Student: The target is the nitrogen regulatory protein P-II from Alphaproteobacteria: MVKLVEIGGLIKKGLGHTVVEKFSKNSDVVSVGFANGRASDMFDIQQFGDASEADILTLIVKERKSNFVFDELYNHLKLASQKNGVIFKSDIIAKSTVK

The starting design is a 94-residue minibinder: MRVIVDIGGDYDYDEENSEVIRIDSSASVEEIVRIVEERLEKYKPDDIDDIYVYAPRSLMPAREVAEIKLELEDRLSERLGIREGIIHAIHNVN

Here is the predicted structure of the unmutated complex.
């Protein structure tokens, strides 16, 4: 059974496309995507007007590589220096494949 | 060539040199894998540069999209000789 980790995020609207572009071909990333959403409950960044909208980010990554991918994503989003959002890891138990 | 596996989506296919495989979102993992295998067996493995599994709407959980990608990697490499590193899954976009 392949063990997977979800990396989720609530990031500044518009950054979701850049994450998909950079990470979709990464061999450690099984799946990447985002949806538009509201930041009001999960995003401890004060936003006004249209800035309350955010991209809800999800990456599914192999557990073995999850820390590498998390660090790459953190750096890509410049989270040390810019108010671009938050990211987090959570466990996912992979469903058994029928092969 | 680029392959687009578009599951229940509305992907715009103006791109040159692409094979587009549209699959209904109600399809099972096994059905998706079978359909893709059938459509790709006419191509030489080396002629396929990338395969994108694209689920542009939240019709599937991210885990299910990931499972489809992993199953495709196993089946296409085993049956058609398509290398595993070129299958990319993108979920929940717009």
């Amino acid at each position: 059974m392949v063990k997977l980790v979800e990396i989720g995020g609530l990031i500044k609207k518009g950054l979701g496309h850049t994450v998909v572009e950079k990470f979709s071909k990464n061999s450690d990333v099984v799946s990447v995507g985002f949806a538009n959403g509201r930041a009001s409950d999960m995003f401890d960044i004060q936003q006004f007007g249209d800035a309350s909208e955010a991209d809800i980010l999800t990456l599914i990554v192999k557990e073995r590589k999850s820390n590498f991918v998390f660090d790459e994503l953190y750096n890509h989003l410049k989270l040390a220096s810019q108010k671009n959002g938050v990211i987090f890891k959570s466990d996912i138990i992979a469903k058994s494949t029928v092969k | 060539m680029r392959v687009i596996v578009d599951i229940g989506g509305d992907y715009d296919y103006d791109e040159e040199n692409s094979e587009v495989i549209r699959i209904d979102s109600s399809a099972s993992v096994e059905e998706i894998v079978r359909i893709v295998e059938e459509r790709l067996e006419k191509y030489k493995p080396d002629d396929i540069d990338d395969i994108y599994v694209y689920a542009p709407r939240s019709l599937m959980p991210a885990r299910e999209v990931a499972e489809i990608k992993l199953e495709l990697e196993d089946r296409l490499s085993e049956r058609l000789g398509i290398r595993e590193g070129i299958i990319h899954a993108i979920h929940n976009v717009n």

How does it sit on the target?

Tutor: Every structure and binding effect here, however plausible, is computed rather than measured. The binder's fourth strand pairs with a target strand, with Ala89 and His91 making backbone hydrogen bonds to target Val32. Its second helix lies across target Val30 and Ile60, while binder Asp50, Tyr52 and His88 gather around target Lys25.

Student: Predict the consequence of A66E/N94L for target engagement.

Tutor: Probably weaker engagement than the starting design. Helix residue Ala66 rests against target Val30 and Ile60, while loop residue Asn94 only grazes target His17, Phe34 and Asn36. The mutant cannot be placed reliably. A charge on that hydrophobic patch may be costly, though neither mutation is tested alone.

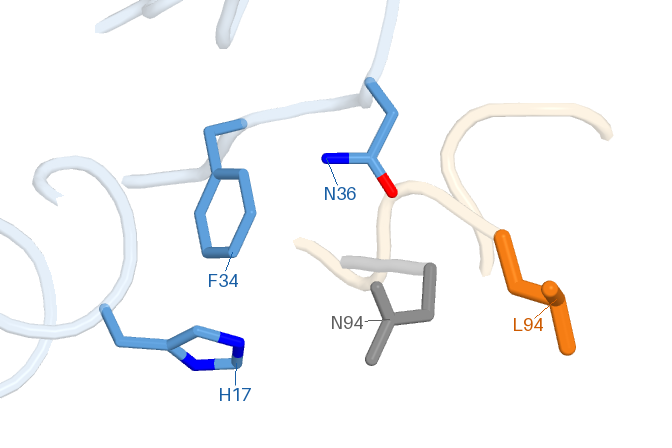
N94L is overlaid on the earlier pose, with the old side chain gray, the new one orange, and target His17, Phe34 and Asn36 blue. Each close-up shows one of several predicted models, with close polar atoms joined by dashes; a bond that most other predictions lack is treated as absent in the text.

Student: Should I expect D50Q/H91Q to boost binding?

Tutor: No, expect a decline. Asp50, on the third strand, forms a salt bridge with target Lys25, and His91 contacts target Ser31 through Gly33, plus Thr58. The new contacts are uncertain, but a neutral glutamine cannot preserve the charge pair, which may contribute.

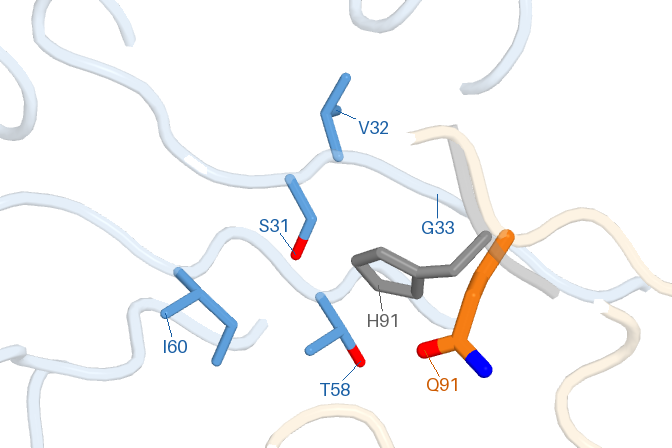
H91Q is shown with target Ser31, Val32, Gly33 and Thr58.

Student: How does R57P/A66S alter the way the binder recognises the target?

Tutor: Predicted recognition improves, and this mutant becomes the current lead. Loop residue Arg57 has no lasting contact, whereas proline brushes target Phe34. Ser66 trades alanine's hydrophobic contacts for a hydrogen bond to target Ser31. That bond, a stiffer loop, or both could account for the gain.

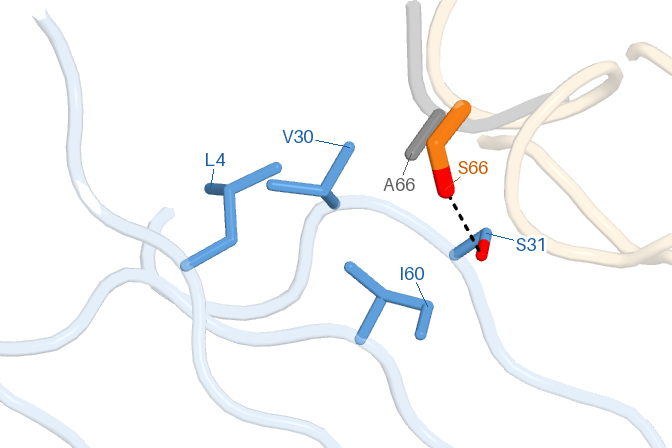
A66S is shown with target Val30, Ser31 and Ile60.

Student: What does R63K/K69R mean for engagement?

Tutor: Probably weaker engagement than the current lead. On the binder's helix, Arg63 skims target Ile93, while Lys69 lies against target Val30 and hydrogen bonds to the backbone there and at Val29. No dependable arrangement emerges for the mutant. Both mutations preserve charge, so side-chain shape may matter.

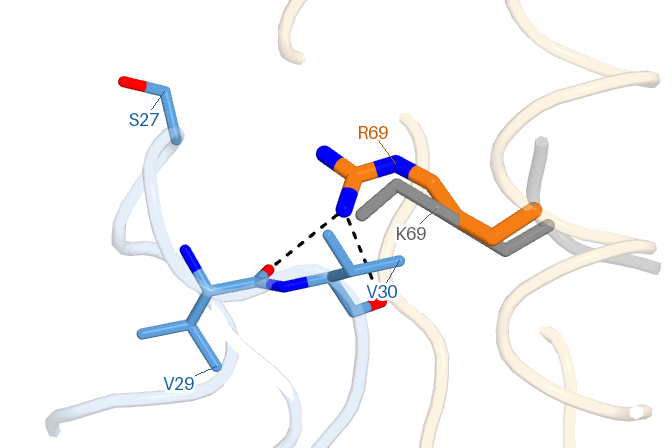
K69R is shown with target Ser27, Val29 and Val30.

Student: Should I expect A89F to boost binding?

Tutor: No, expect a steep decline. Ala89 sits against target Ser31 while its backbone pairs with target Val32. The mutant's placement is unresolved, but a phenyl ring plausibly needs more room than the paired strands allow.

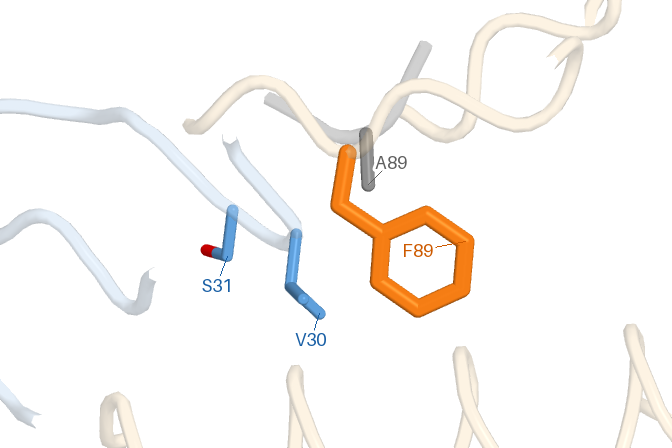
A89F is shown with target Val30 and Ser31.

Student: How does H91N alter recognition?

Tutor: Modelled recognition improves greatly, so H91N joins the current lead. Histidine touches target Ser31 through Gly33 and Thr58. Asparagine gives up that packing but keeps the backbone bond to target Val32 and adds one to Phe34, while binder Ser66 gains contact with target Ile60. The smaller side chain may let the strands pair further.

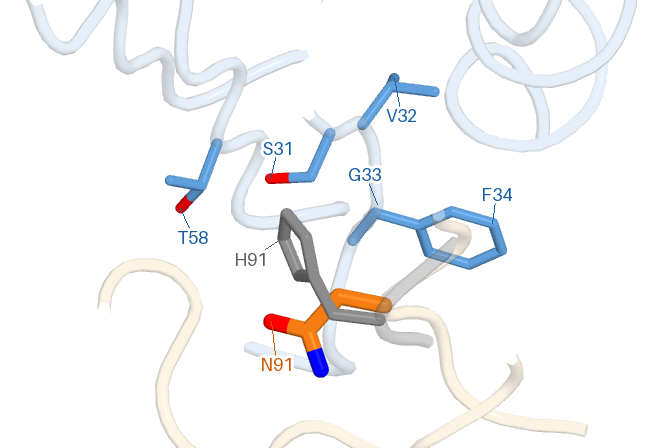
H91N is shown with target Ser31 through Phe34 and Thr58.

Student: Predict the consequence of A62P for engagement.

Tutor: Probably weaker engagement. Helix residue Ala62 touches target Ile60. Proline reaches target Thr58 as well, but binder Ser66 loses contact with target Val30. Proline restricts the backbone and lacks an amide hydrogen, so it may shift the helix.

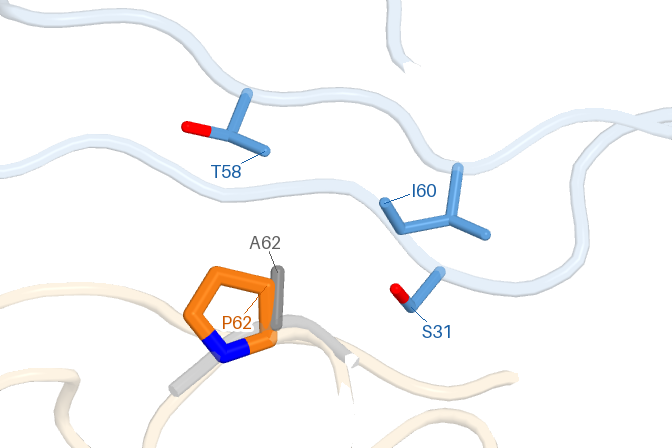
A62P is shown with target Ser31, Thr58 and Ile60.

Student: Should I expect D24S/N92I to boost binding?

Tutor: Yes, a boost is likely, and both mutations carry forward. Binder loop position 24 makes no sustained contact either way. On the fourth strand, Ile92 retains asparagine's contacts with target Gly33 and Phe34 but loses Val20. Isoleucine's hydrophobicity and preference for strands may help, though the contacts alone don't explain the gain.

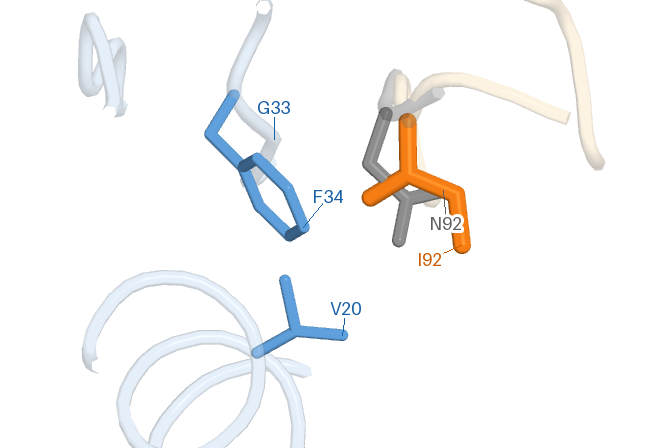
N92I is shown with target Val20, Gly33 and Phe34.

Student: How does D50H change recognition?

Tutor: Recognition is predicted to worsen sharply. Asp50 pairs with the positive charge of target Lys25, and the histidine mutant has no trustworthy bound structure. Histidine is bulkier and mostly neutral, so losing the salt bridge is a reasonable explanation.

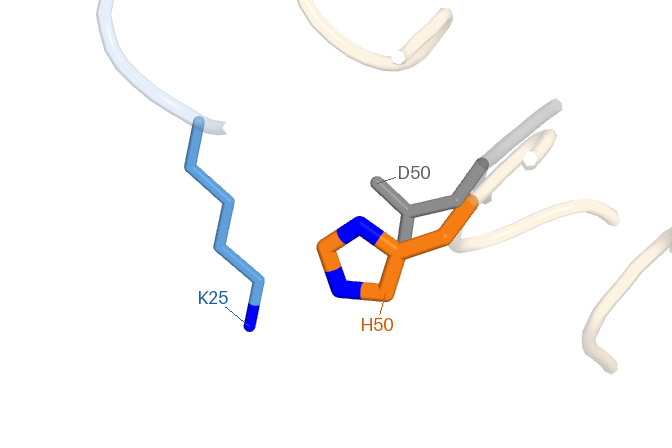
D50H is shown with target Lys25.

Student: What do you predict for engagement with R63L/H88N?

Tutor: Probably weaker engagement. Helix position 63 switches from target Ile93 to Ile60. His88 rests on target Lys25, whereas asparagine only grazes it and Ser24. Binder Asp50 also loses its salt bridge, Tyr52 its packing against that lysine, and Val93 its backbone bond to target Phe34, suggesting a disturbance that spreads.

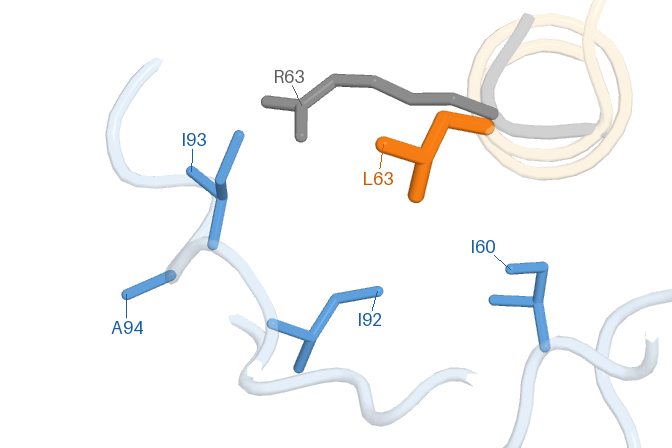
R63L is shown with target Ile60 and Ile93.

Student: Is P57F likely to boost binding?

Tutor: No, expect a large decline. Pro57 touches target Ala35, and phenylalanine adds target Gly33, Phe34 and Thr58. Binder His88 gains a bond to the backbone of target Ser24, but binder Ile92 loses its packing and Val93 its backbone bond to target Phe34. The ring seems to displace the end of the binder's own strand.

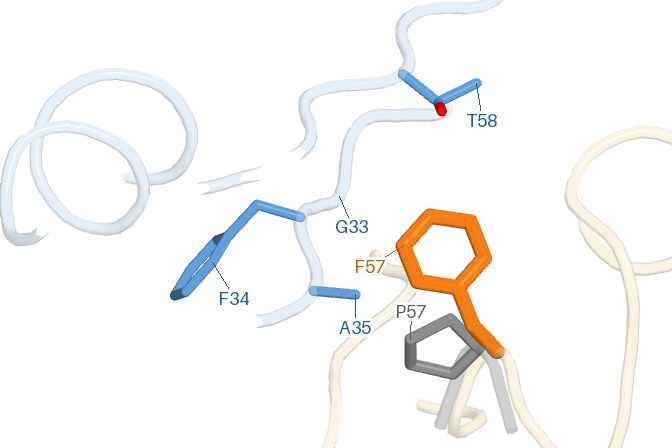
P57F is shown with target Gly33, Phe34, Ala35 and Thr58.

Student: How does S66M/I92L alter recognition?

Tutor: Computed recognition becomes much worse. Ser66 fits against target Val30 and Ile60 and bonds to Ser31, while Ile92 covers target Gly33 and Phe34. Where the mutant sits is unclear. Methionine adds bulk and removes the hydroxyl, and leucine favors strands less than isoleucine; either could hurt.

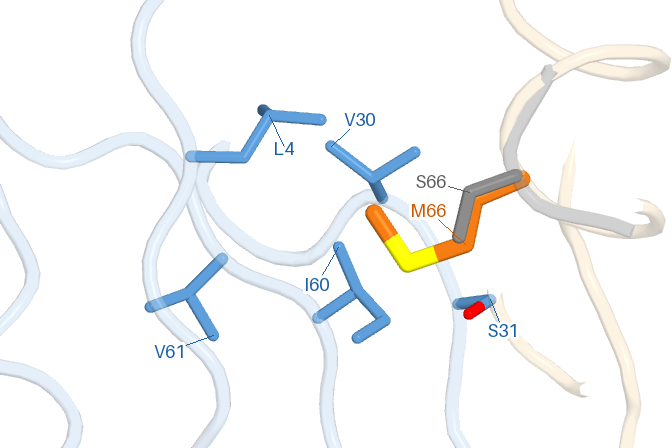
S66M is overlaid on the earlier pose beside target Val30, Ser31 and Ile60.

Student: Predict the consequence of D50E/S66F for engagement.

Tutor: Probably far weaker engagement, with no reliable picture of the new contacts. Glutamate keeps the charge facing target Lys25 but lengthens its reach. Phenylalanine cannot make serine's bond to target Ser31 and may crowd Val30 and Ile60. The two effects can't be separated.

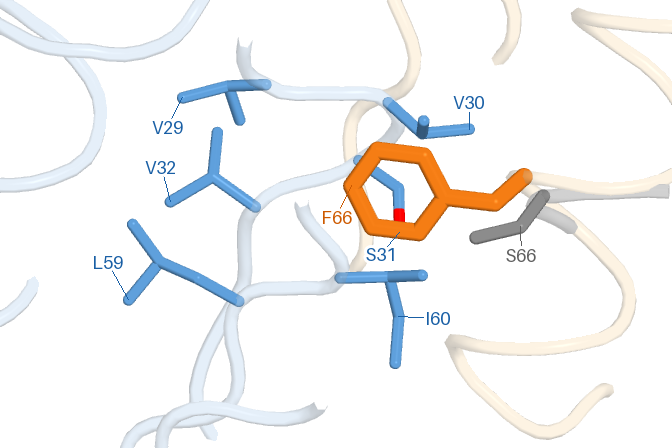
S66F is overlaid on the earlier pose beside target Val30, Ser31 and Ile60.

Student: Should I expect K69A/I92E to boost binding?

Tutor: No, expect a major decline. The mutant's contacts are undetermined, but alanine cannot replace lysine's hydrogen bonds to the backbone of target Val29 and Val30. Glutamate also puts a charge where isoleucine meets target Phe34, so both mutations may contribute.

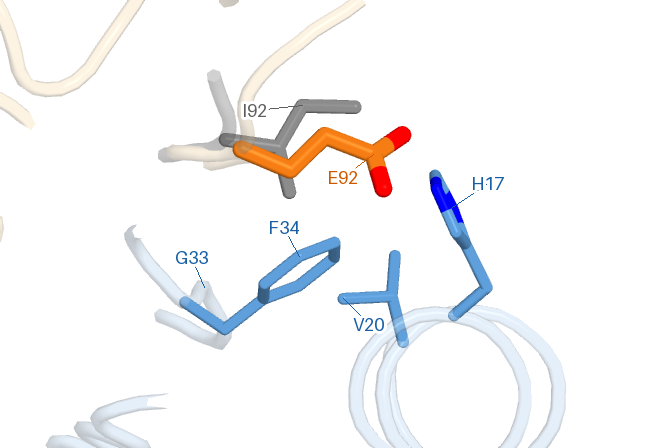
I92E is shown with target His17, Val20, Gly33 and Phe34.

Student: How does E71A/H88S affect recognition?

Tutor: Predicted recognition worsens. Helix residue Glu71 lightly touches target Thr97, and alanine loses that contact. Ser88 exchanges histidine's packing against target Lys25 for a bond to the backbone of Ser24, while binder Val93 loses its backbone bond to target Phe34. The new bond apparently doesn't repay the losses.

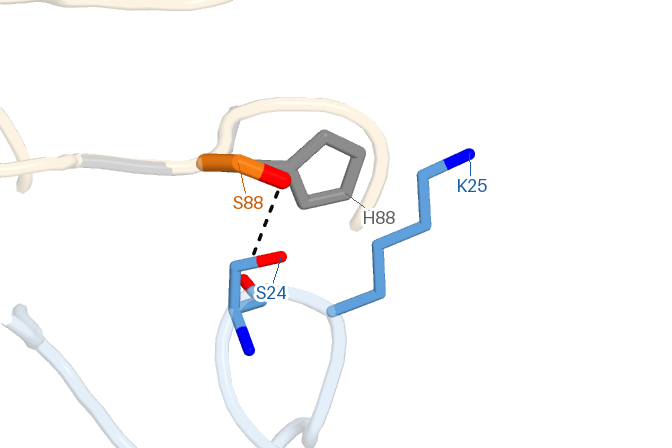
H88S is shown with target Ser24 and Lys25.

Student: What consequence does A89S have for engagement?

Tutor: Probably much weaker engagement. Serine keeps alanine's contact with target Ser31 and its backbone bond to Val32, so the contacts don't explain this. One possibility is the cost of burying a hydroxyl without a partner.

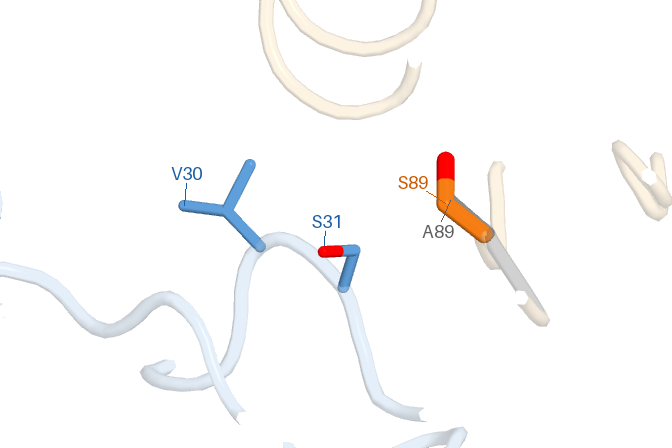
A89S is shown with target Val30 and Ser31.

Student: Should I expect S66A/I92N to boost binding?

Tutor: No, expect a large drop. Both positions return to their starting residues. Ala66 still touches target Val30 and Ile60 but loses the bond to Ser31, and Asn92 still meets target Gly33 and Phe34, now with a polar side chain. The hydroxyl, the isoleucine, or both appear valuable.

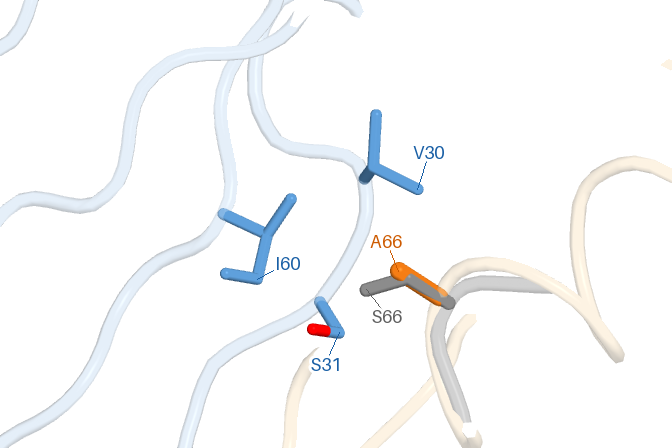
S66A is shown with target Val30, Ser31 and Ile60.

Student: How does E67M/K69M alter recognition?

Tutor: Modelled recognition worsens greatly. Helix residue Glu67 forms a salt bridge with target Lys95, while Met67 finds no stable partner. Met69 still touches target Val30 but lacks lysine's hydrogen bonds to the target backbone. Hydrophobic chains seem poor substitutes for one or both polar links.

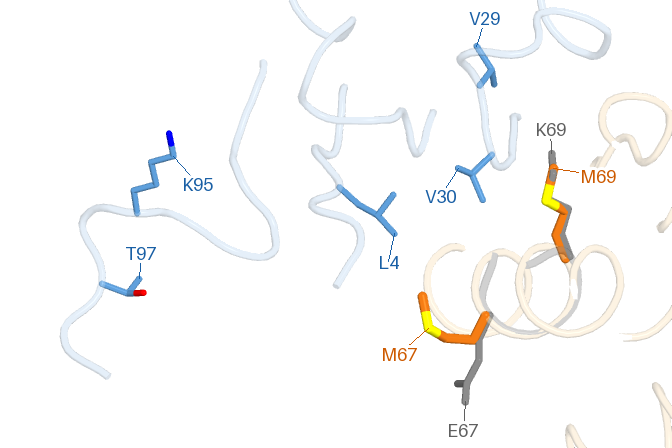
E67M/K69M is shown with target Val29, Val30, Lys95 and Thr97.

Student: Predict the consequence of D50E/E67D for engagement.

Tutor: Probably far weaker engagement. Asp50 and Glu67 pair with target Lys25 and Lys95 respectively, and the mutant has no well-defined placement. Both charges survive, but one side chain lengthens and the other shortens, suggesting that at least one bridge depends on reach.

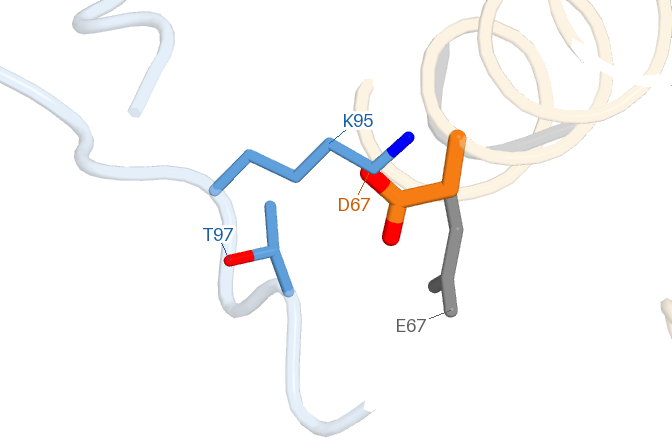
E67D is shown with target Lys95 and Thr97.

Student: Which design comes out best overall?

Tutor: The one carrying D24S/R57P/A66S/H91N/N92I, which has a confidently modelled interface and is predicted to bind far better than the start: MRVIVDIGGDYDYDEENSEVIRISSSASVEEIVRIVEERLEKYKPDDIDDIYVYAPPSLMPAREVSEIKLELEDRLSERLGIREGIIHAINIVN

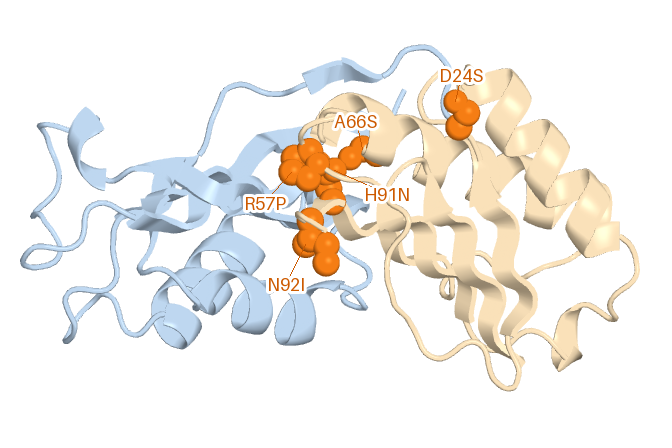
The final complex shows the target in pale blue and the binder in pale orange, with side chains that differ from the start as orange spheres.

Student: What does this target want from a binder?

Tutor: The predictions favor extended strand pairing, with the backbones of binder Ala89, Asn91 and Val93 bonded to target Val32 and Phe34. Single mutations support alanine at 89 and asparagine at 91. Isoleucine appears to suit 92, though that evidence comes from paired mutations.

Along the binder's helix, they favor small residues over target Val30 and Ile60: alanine at 62 and, less certainly, serine at 66, whose hydroxyl reaches target Ser31. Around these, they favor keeping binder Asp50, Tyr52 and His88 at target Lys25, binder Glu67 at target Lys95, and binder Lys69 at the backbone of target Val29 and Val30.

They disfavor phenylalanine at binder positions 57 and 89, serine at 89, proline at 62 and histidine at 50. Paired mutations also caution against bulk at 66 and against treating residues of like charge as interchangeable. Extra side-chain contact looks like a poor trade when it costs strand pairing.